Substitutions in a nanobody designed against a protein-tyrosine-phosphatase

The target, a protein-tyrosine-phosphatase sequence from Notothenioidei: MLQLCQVTRSLFISNCRSACSEELLQRENITFVINVSKKQPFPADVQRWQTLRIPVYDDPNEDLLSHFDRSADSIQQEALRGGRSLVYCKNGRSRSATICIAYLMKHREMKLFEAKLVRNI

The starting nanobody, numbered sequentially along its chain: DVQLVESGGGLVQPGGSLRLSCAASGRTDPSADMGWFRQAPGKAREFVVAIDDKGMTRDAVSLEGRFTISRDNAKNTVYLQINSLRPEDTAVYYCASTAGRLSVITDLEKDYDYWGQGTLVTVSS

This is the structural model for those sequences.
């Protein structure tokens, strides 16, 4: 099933297959696409989306922590200018969720309510 | 005190590929972002792509994934691989570097402190 899961008004998470559906991204008015992988593709028509790649494998030894501040700030900058971000990795469960949590902790005062939203993805 | 020298430009046919290089020298900061801008005849200079010291990359919305940046930190050199070239890619390509680390990888020309002199890419039929 192809879907984008909403985390905040301006932030979505998905797997790679869903993120590569132009129709889904257009339907949700995505303006910024964050690809948390070394090898997963971007959506075919990237002309309509700004992109950021965080080049990590799905491996506990990968240094995802070093990307937290800059990726969280990028998500916040897009939210502040009225855009909507999508964060994805291959399966949409580990790397992309971790980046979303980093954003919530830095910029949204991660609360029990918002933590529940991330857990239900 | 940072010098950027581009190379690799030239004349190519539509559908072809080209690899640009930018060598940095002087008092470089390893945490600086490096990137590429381009200026087509009669147009404003526009952001193409940039990369940070940890490999995070940011691409412009208009490039359809045809432009790939890579970085060799040991050589202080960044590369721009341009595939599936089109006549509208004809431009002078400029290498640029920030002075140090910013909060995000910026696509704004004003945030880049050092610039090369440019290398011309011409795509003709």
């Amino acid at each position: 099933m192809l879907q984008l899961c909403q985390v905040t008004r301006s932030l979505f998470i998905s797997n790679c297959r869903s993120a590569c559906s132009e129709e889904l991204l257009q339907r949700e008015n995505i303006t910024f696409v964050i690809n948390v992988s070394k090898k997963q593709p971007f959506p075919a028509d990237v002309q309509r989306w700004q992109t950021l790649r965080i080049p990590v494998y799905d491996d506990p030894n990968e240094d995802l922590l070093s990307h937290f501040d800059r990726s969280a700030d990028s998500i916040q900058q897009e939210a502040l200018r009225g855009g909507r971000s999508l964060v994805y990795c291959k399966n949409g469960r580990s790397r992309s969720a971790t980046i979303c949590i980093a954003y919530l902790m830095k910029h949204r005062e991660m609360k029990l309510f918002e933590a529940k939203l991330v857990r239900n993805i | 005190d940072v010098q950027l020298v581009e190379s690799g430009g030239g004349l190519v046919q539509p559908g072809g590929s080209l690899r640009l290089s930018c060598a940095a020298s002087g008092r470089t900061d390893p945490s600086a972002d490096m990137g590429w801008f381009r200026q087509a005849p009669g147009k404003a200079r526009e952001f193409v792509v940039a990369i940070d010291d940890k490999g995070m990359t940011r691409d412009a919305v208009s490039l359809e994934g045809r432009f790939t940046i890579s970085r060799d930190n040991a050589k202080n050199t960044v590369y721009l691989q341009i595939n599936s070239l089109r006549p509208e890619d004809t431009a002078v390509y400029y290498c640029a570097s920030t002075a140090g680390r910013l909060s995000v990888i910026t696509d704004l020309e004003k945030d880049y402190d050092y610039w090369g002199q440019g290398t011309l890419v011409t795509v003709s039929s």

All structures and binding outcomes here come from computation, not from measurement.

1. What does D52F, in the binder's CDR2, do to the starting baseline? Predicted binding is reduced. D52 forms a salt bridge with R70 on a target helix, whereas phenylalanine can only lie against that arginine. Binder D53 picks up a salt bridge to R70, but binder V104 loses its backbone hydrogen bond to it and binder M56 loses contact. A ring appears to be a poor replacement for the carboxylate, and D52 stays.

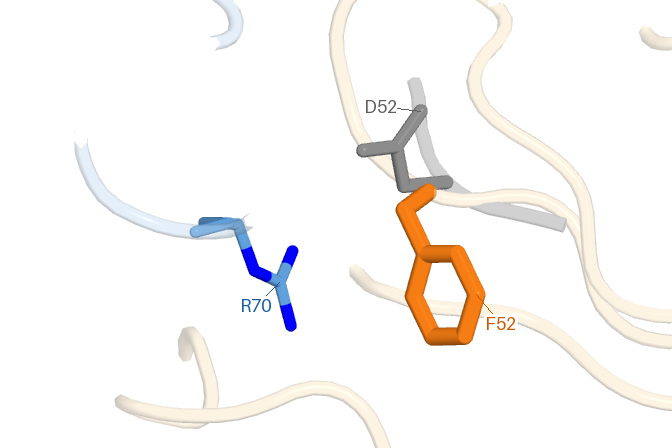
Binder D52F beside target R70, with the old side chain in gray, the new one in orange and the target in blue. In every panel, a dashed line is a polar contact in that particular model; some don't hold up in repeat predictions, and the text doesn't count them.

2. How does the CDR2 substitution T57K fare? It is predicted to be severely damaging. Binder T57 makes a backbone-to-backbone hydrogen bond with R53 on a target strand. Lysine could in principle do the same, yet the mutant cannot be placed reliably on the target. A charged side chain may sit badly along this strand, though there are no new contacts to confirm it.

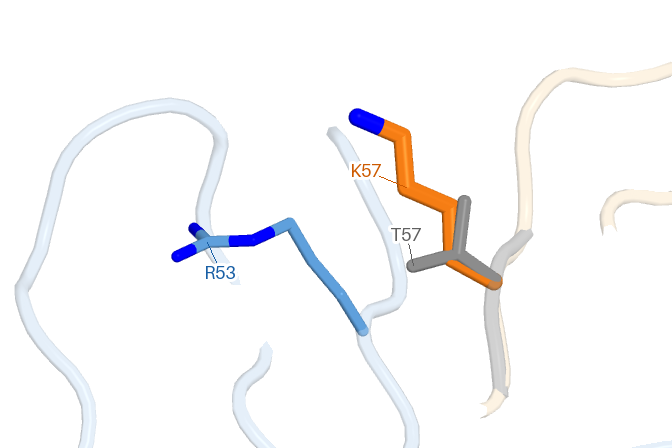
Binder T57K near target R53, with the mutant overlaid on the baseline's pose.

3. What happens with R58V+S103A, in CDR2 and CDR3? The modelled interaction gets much weaker, and no dependable binding mode emerges. In the baseline, binder R58 hydrogen-bonds to target Q50 while lying near the like-charged target R81, and binder S103 only grazes target R70 and D73. Valine removes the possible repulsion but also the hydrogen bond. That may be a bad trade, although the two substitutions cannot be judged separately.

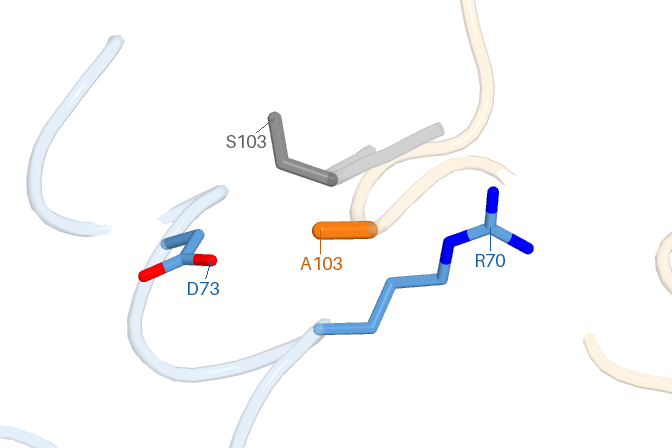
Binder S103A near target R70 and D73, superimposed on the baseline's pose.

4. What about T57F in CDR2 together with R101K in CDR3? The pair is predicted to be tolerated, with binding about unchanged. F57 preserves the backbone hydrogen bond to target R53 and adds side-chain contact with it. K101 rests against target R70 as the arginine did, without the same close approach of positive charges. These apparent gains bring no net advantage, so the baseline stands.

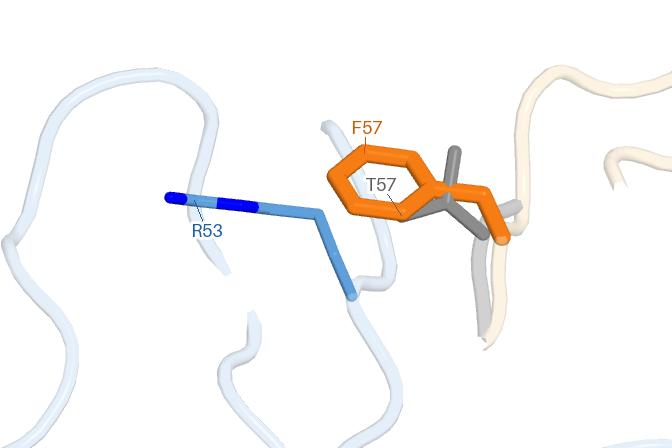
Binder T57F next to target R53.

5. How does T57D compare with the baseline? It is computed to be highly unfavorable. One might expect aspartate to attract target R53, whose backbone the threonine bonds to, but the prediction finds no trustworthy complex. Since lysine fares similarly, the sign of the charge cannot be the whole explanation. The position seems to prefer an uncharged side chain.

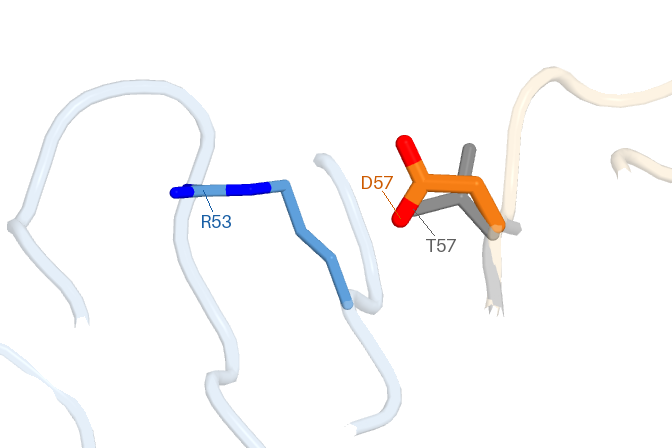
Binder T57D beside target R53, shown in the baseline's pose.

6. What is the effect of D52Y+V104K, in CDR2 and CDR3? The pair is predicted to destabilize the complex. Y52 touches target L52 and R70 but gives up the salt bridge to R70. K104 keeps its backbone hydrogen bond to R70 while losing valine's packing against target D73 and S74. Either loss could matter, and the first echoes D52F.

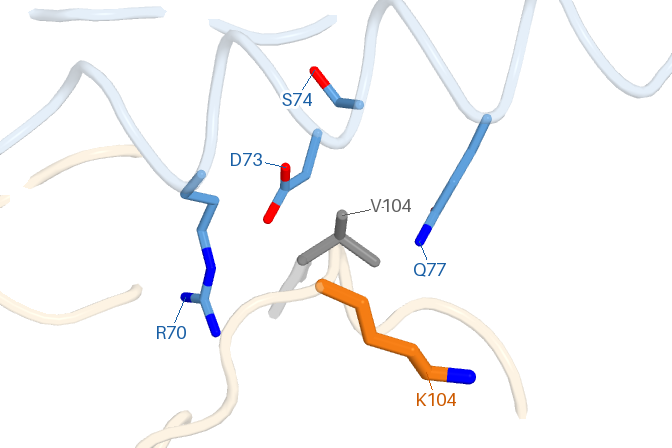
Binder V104K among target R70, D73, S74 and Q77.

7. What comes of G55L+T57I, both in CDR2? Predicted binding is improved, and this mutant becomes the baseline. L55, like the glycine before it, only brushes target R53 and P55. I57 retains the backbone hydrogen bond to R53, and the binder's framework residue V61 gains contact with target R48. Isoleucine favors an extended backbone and may steady the strand pairing, but the contacts change little and neither substitution can claim the credit alone.

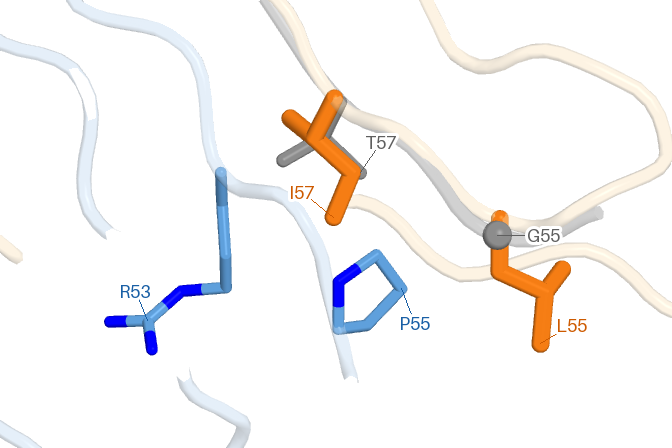
Binder G55L and T57I alongside target R53 and P55.

8. Where does D33T, in CDR1, leave the design? The modelled interaction becomes far weaker. D33 forms a salt bridge with target R70, which the neutral threonine scarcely reaches. Binder R101 also loses its packing against R70, binder V104 its backbone hydrogen bond to R70, and binder V61 its contact with target R48. This single substitution suggests that D33 holds the arginine where CDR3 can engage it.

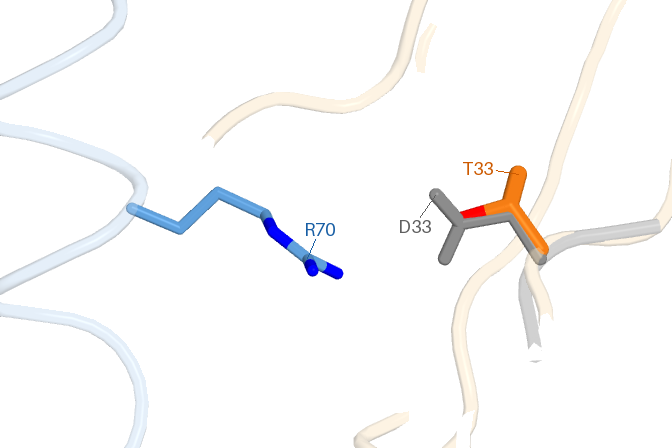
Binder D33T facing target R70.

9. What follows from D52G+D107T, in CDR2 and CDR3? The combination is predicted to be very damaging, and its placement on the target is uncertain. Glycine cannot supply D52's salt bridge to target R70, and threonine replaces an aspartate that hydrogen-bonds to target Q50. Removing these acids near target R70 and R81 plausibly spoils the charge complementarity, though their shares are unknown.

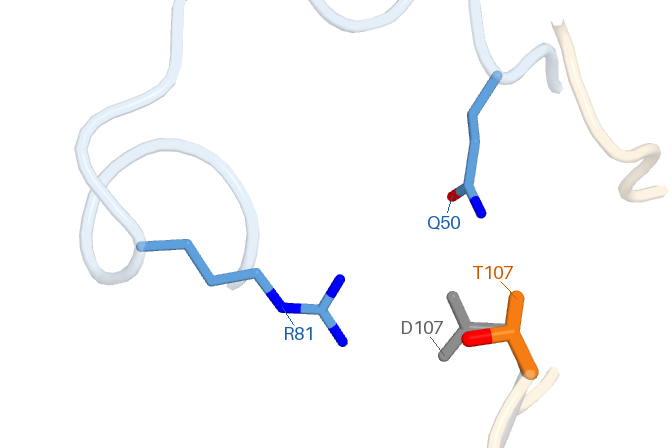
Binder D107T near target Q50 and R81, with the mutant laid over the baseline's pose.

10. How does the design respond to M56L in CDR2 plus S103Y in CDR3? Predicted binding is sharply reduced, with no credible docked arrangement. Binder M56 nestles among target L52, I54, H67 and R70, between strand and helix, while binder S103 lies at the fringe of target R70 and D73. Branched leucine may fit less well than flexible methionine, or tyrosine may crowd the helix. This mutant cannot distinguish the two.

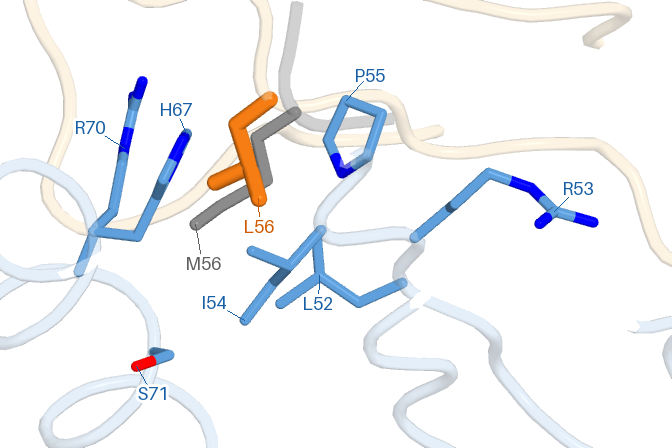
Binder M56L with surrounding target residues including L52, I54, H67 and R70.

11. What does L102W+V104I do in CDR3? It is computed to be unfavorable. Both positions keep their backbone hydrogen bonds to target R70, and I104 still lies against target D73 and S74. Binder S103 gains contact with D73, while binder V61 loses touch with target R48. These small shifts do not clearly explain the decline, and the larger side chains are not adopted.

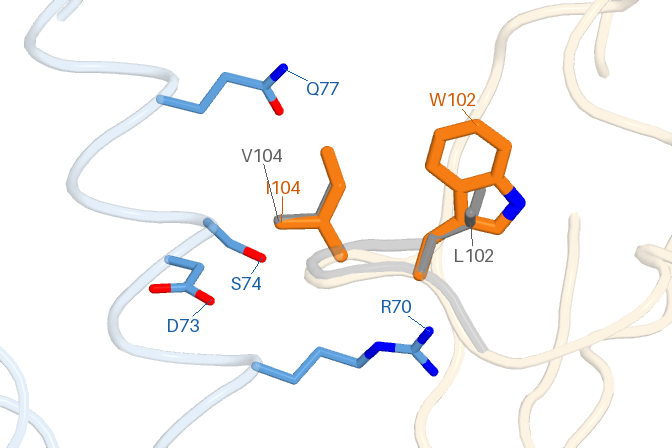
Binder L102W and V104I by target R70, D73, S74 and Q77.

12. What about K54I, in CDR2? It is predicted to stabilize the complex and joins the baseline. The lysine touches target S66, whereas isoleucine covers both S66 and H67, and binder S103 now settles against target D73. A compact nonpolar side chain probably suits this end of the helix better, and it also removes a positive charge from the neighborhood of target R70.

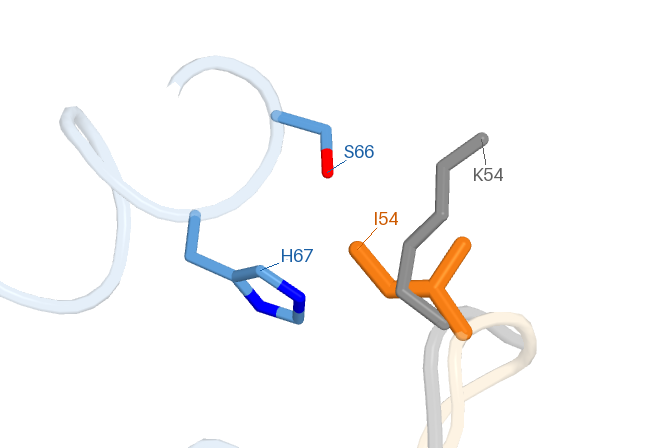
Binder K54I beside target S66 and H67.

13. How does the CDR2 pair D53S+D59G perform? The modelled interaction gets stronger, so both substitutions are carried forward. Binder position 53 has no consistent target contact before or after, and G59 makes the same backbone-to-backbone hydrogen bond with target T51 as the aspartate. The contacts therefore leave the gain unexplained. Shedding unpaired charges or freeing the backbone might help, but these are only possibilities.

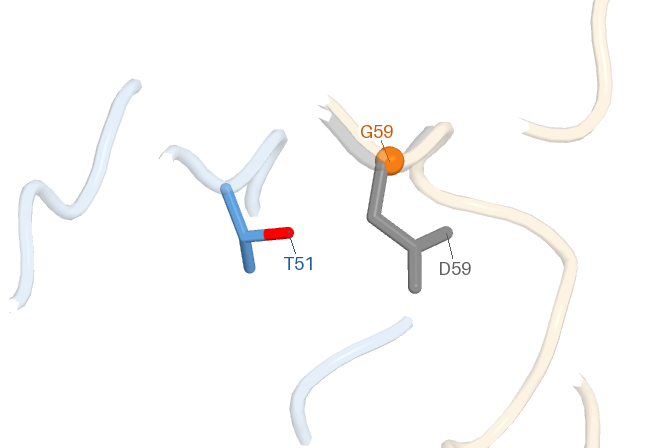
Binder D59G next to target T51.

14. What results from R101Q+S103Y, both in CDR3? The pair is predicted to destabilize the complex greatly. Glutamine ends R101's like-charge encounter with target R70, but the binder shifts position. Y103 leaves the serine's place against target D73 for a patch including target C5, V7, I13 and L117. Q101 only skims target Q6 and N120, and binder I105 loses R70. Both mutants carrying Y103 fare badly, hinting that it is too bulky for the original site, although it is never tested alone.

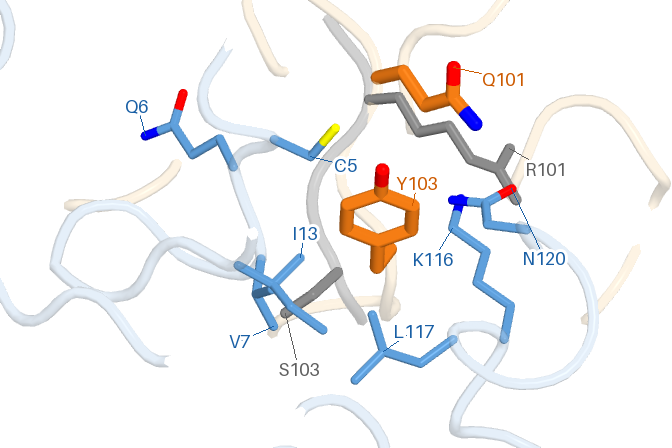
Binder R101Q and S103Y near target C5, Q6, V7, I13, L117 and N120, with the baseline binder overlaid on the mutant's pose.

15. What happens when CDR2 receives I54N+G59D? Predicted binding is heavily reduced. Polar N54 hardly meets target S66 and H67, which isoleucine covers. The restored D59 keeps the backbone pairing with target T51 and adds further hydrogen bonding there, but binder R58 loses a hydrogen bond to target Q77. The lost packing fits the lesson of K54I, though the return of aspartate may also contribute.

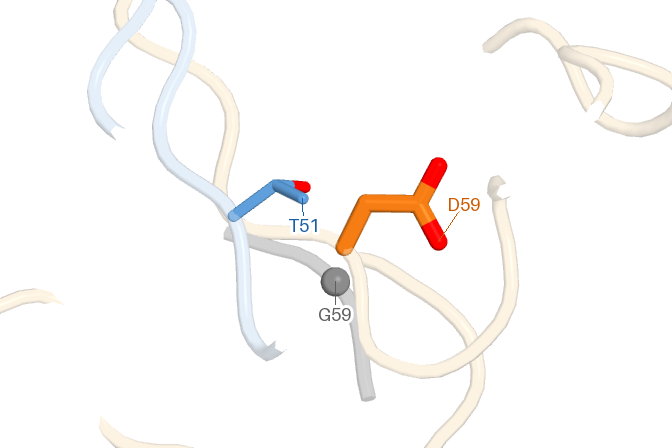
Binder G59D adjacent to target T51.

16. What do L55G+M56I bring to CDR2? They are computed to be strongly unfavorable. Binder position 55 stays at the margin of target R53 and P55. I56 still contacts target L52, H67 and R70, but no longer reaches target I54 as methionine does. Together with the M56L mutant, this suggests a need for a long, unbranched side chain, with the caveat that the return to glycine could share the blame.

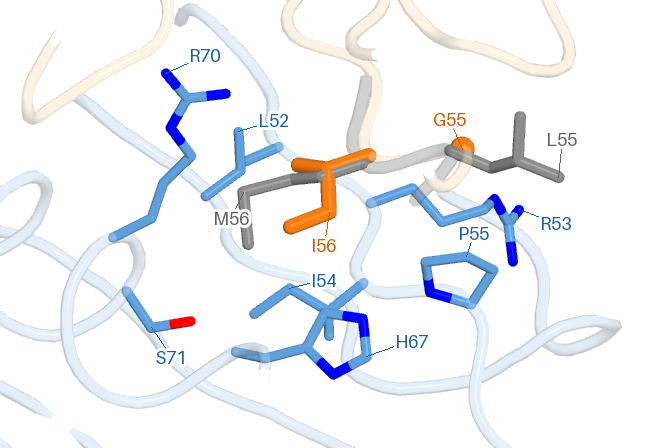
Binder L55G and M56I amid target L52, R53, I54, P55, H67 and R70.

17. How does I57M in CDR2 fare alongside I105L in CDR3? The modelled interaction gets weaker. M57 keeps the backbone hydrogen bond to target R53 and adds packing against R53 and P55, while L105 still touches target R70. Elsewhere, binder R58 loses its hydrogen bond to target Q77, binder S103 its contact with target D73, and binder D107 a salt bridge to target R81. The local gain seems to come at the expense of the fit along the helix, so both isoleucines stay.

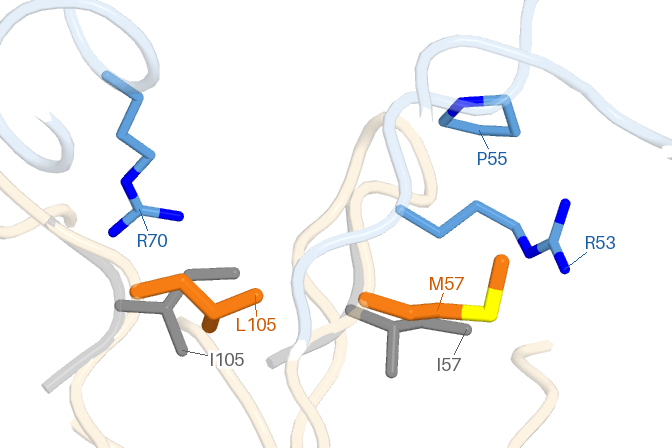
Binder I57M and I105L with target R53, P55 and R70.

18. What is the effect of S103T+V104D, in CDR3? The pair is predicted to be highly damaging, and no convincing complex is obtained. In the baseline, S103 rests against target D73, and V104 lies over target D73 and S74 while its backbone bonds to target R70. Aspartate would replace that nonpolar contact with a negative charge beside D73. Repulsion is a plausible cause, but threonine's added bulk may also matter.

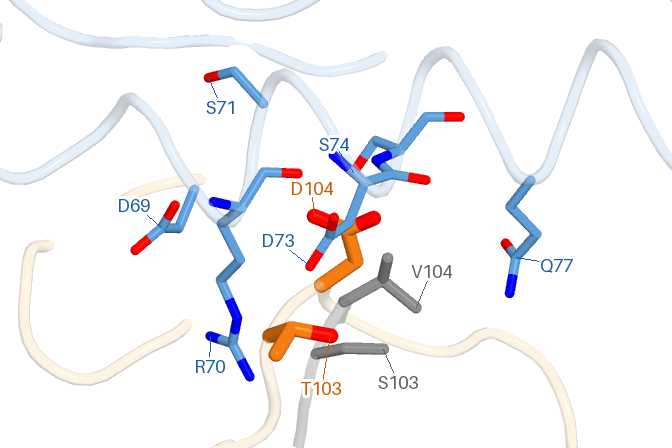
Binder S103T and V104D near target R70, D73 and S74, superimposed on the baseline's pose.

The best design is mutant 13, which carries D53S+K54I+G55L+T57I+D59G, all in CDR2. Its modelled interface is confident, and its predicted binding is much improved over the start.

Its sequence: DVQLVESGGGLVQPGGSLRLSCAASGRTDPSADMGWFRQAPGKAREFVVAIDSILMIRGAVSLEGRFTISRDNAKNTVYLQINSLRPEDTAVYYCASTAGRLSVITDLEKDYDYWGQGTLVTVSS

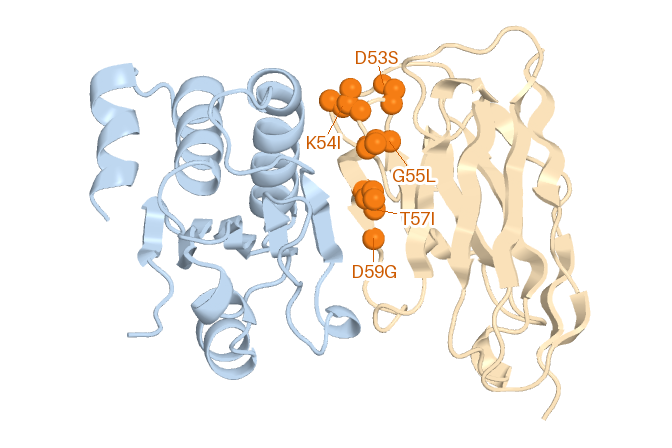
The whole final complex, with the target in pale blue, the binder in pale orange and the side chains that differ from the start as orange spheres.

For this target, the predictions favor a binder organized around target R70. Aspartates at binder positions 33 and 52 form salt bridges with it, the backbone at 102 and 104 hydrogen-bonds to it, and I105 lies against it. Replacing either aspartate alone reduces predicted binding, especially at 33.

Along the target strand, the predictions favor backbone pairing of binder 57 with target R53 and binder 59 with target T51. Position 57 should be uncharged, and the best design has isoleucine there and glycine at 59. Nonpolar isoleucine at binder 54 suits target S66 and H67, while methionine at 56 fills the space between strand and helix. On the less direct evidence of paired substitutions, it is best to keep a small serine at 103 and valine at 104 against target D73, along with binder R58 and D107 for polar contacts around target Q50, Q77 and R81.

The predictions disfavor either charge at binder 57 and, less certainly, branched replacements for M56, tyrosine at 103 and charges at 104. An added local contact is no guarantee of better predicted binding, particularly when it comes with losses elsewhere in the interface.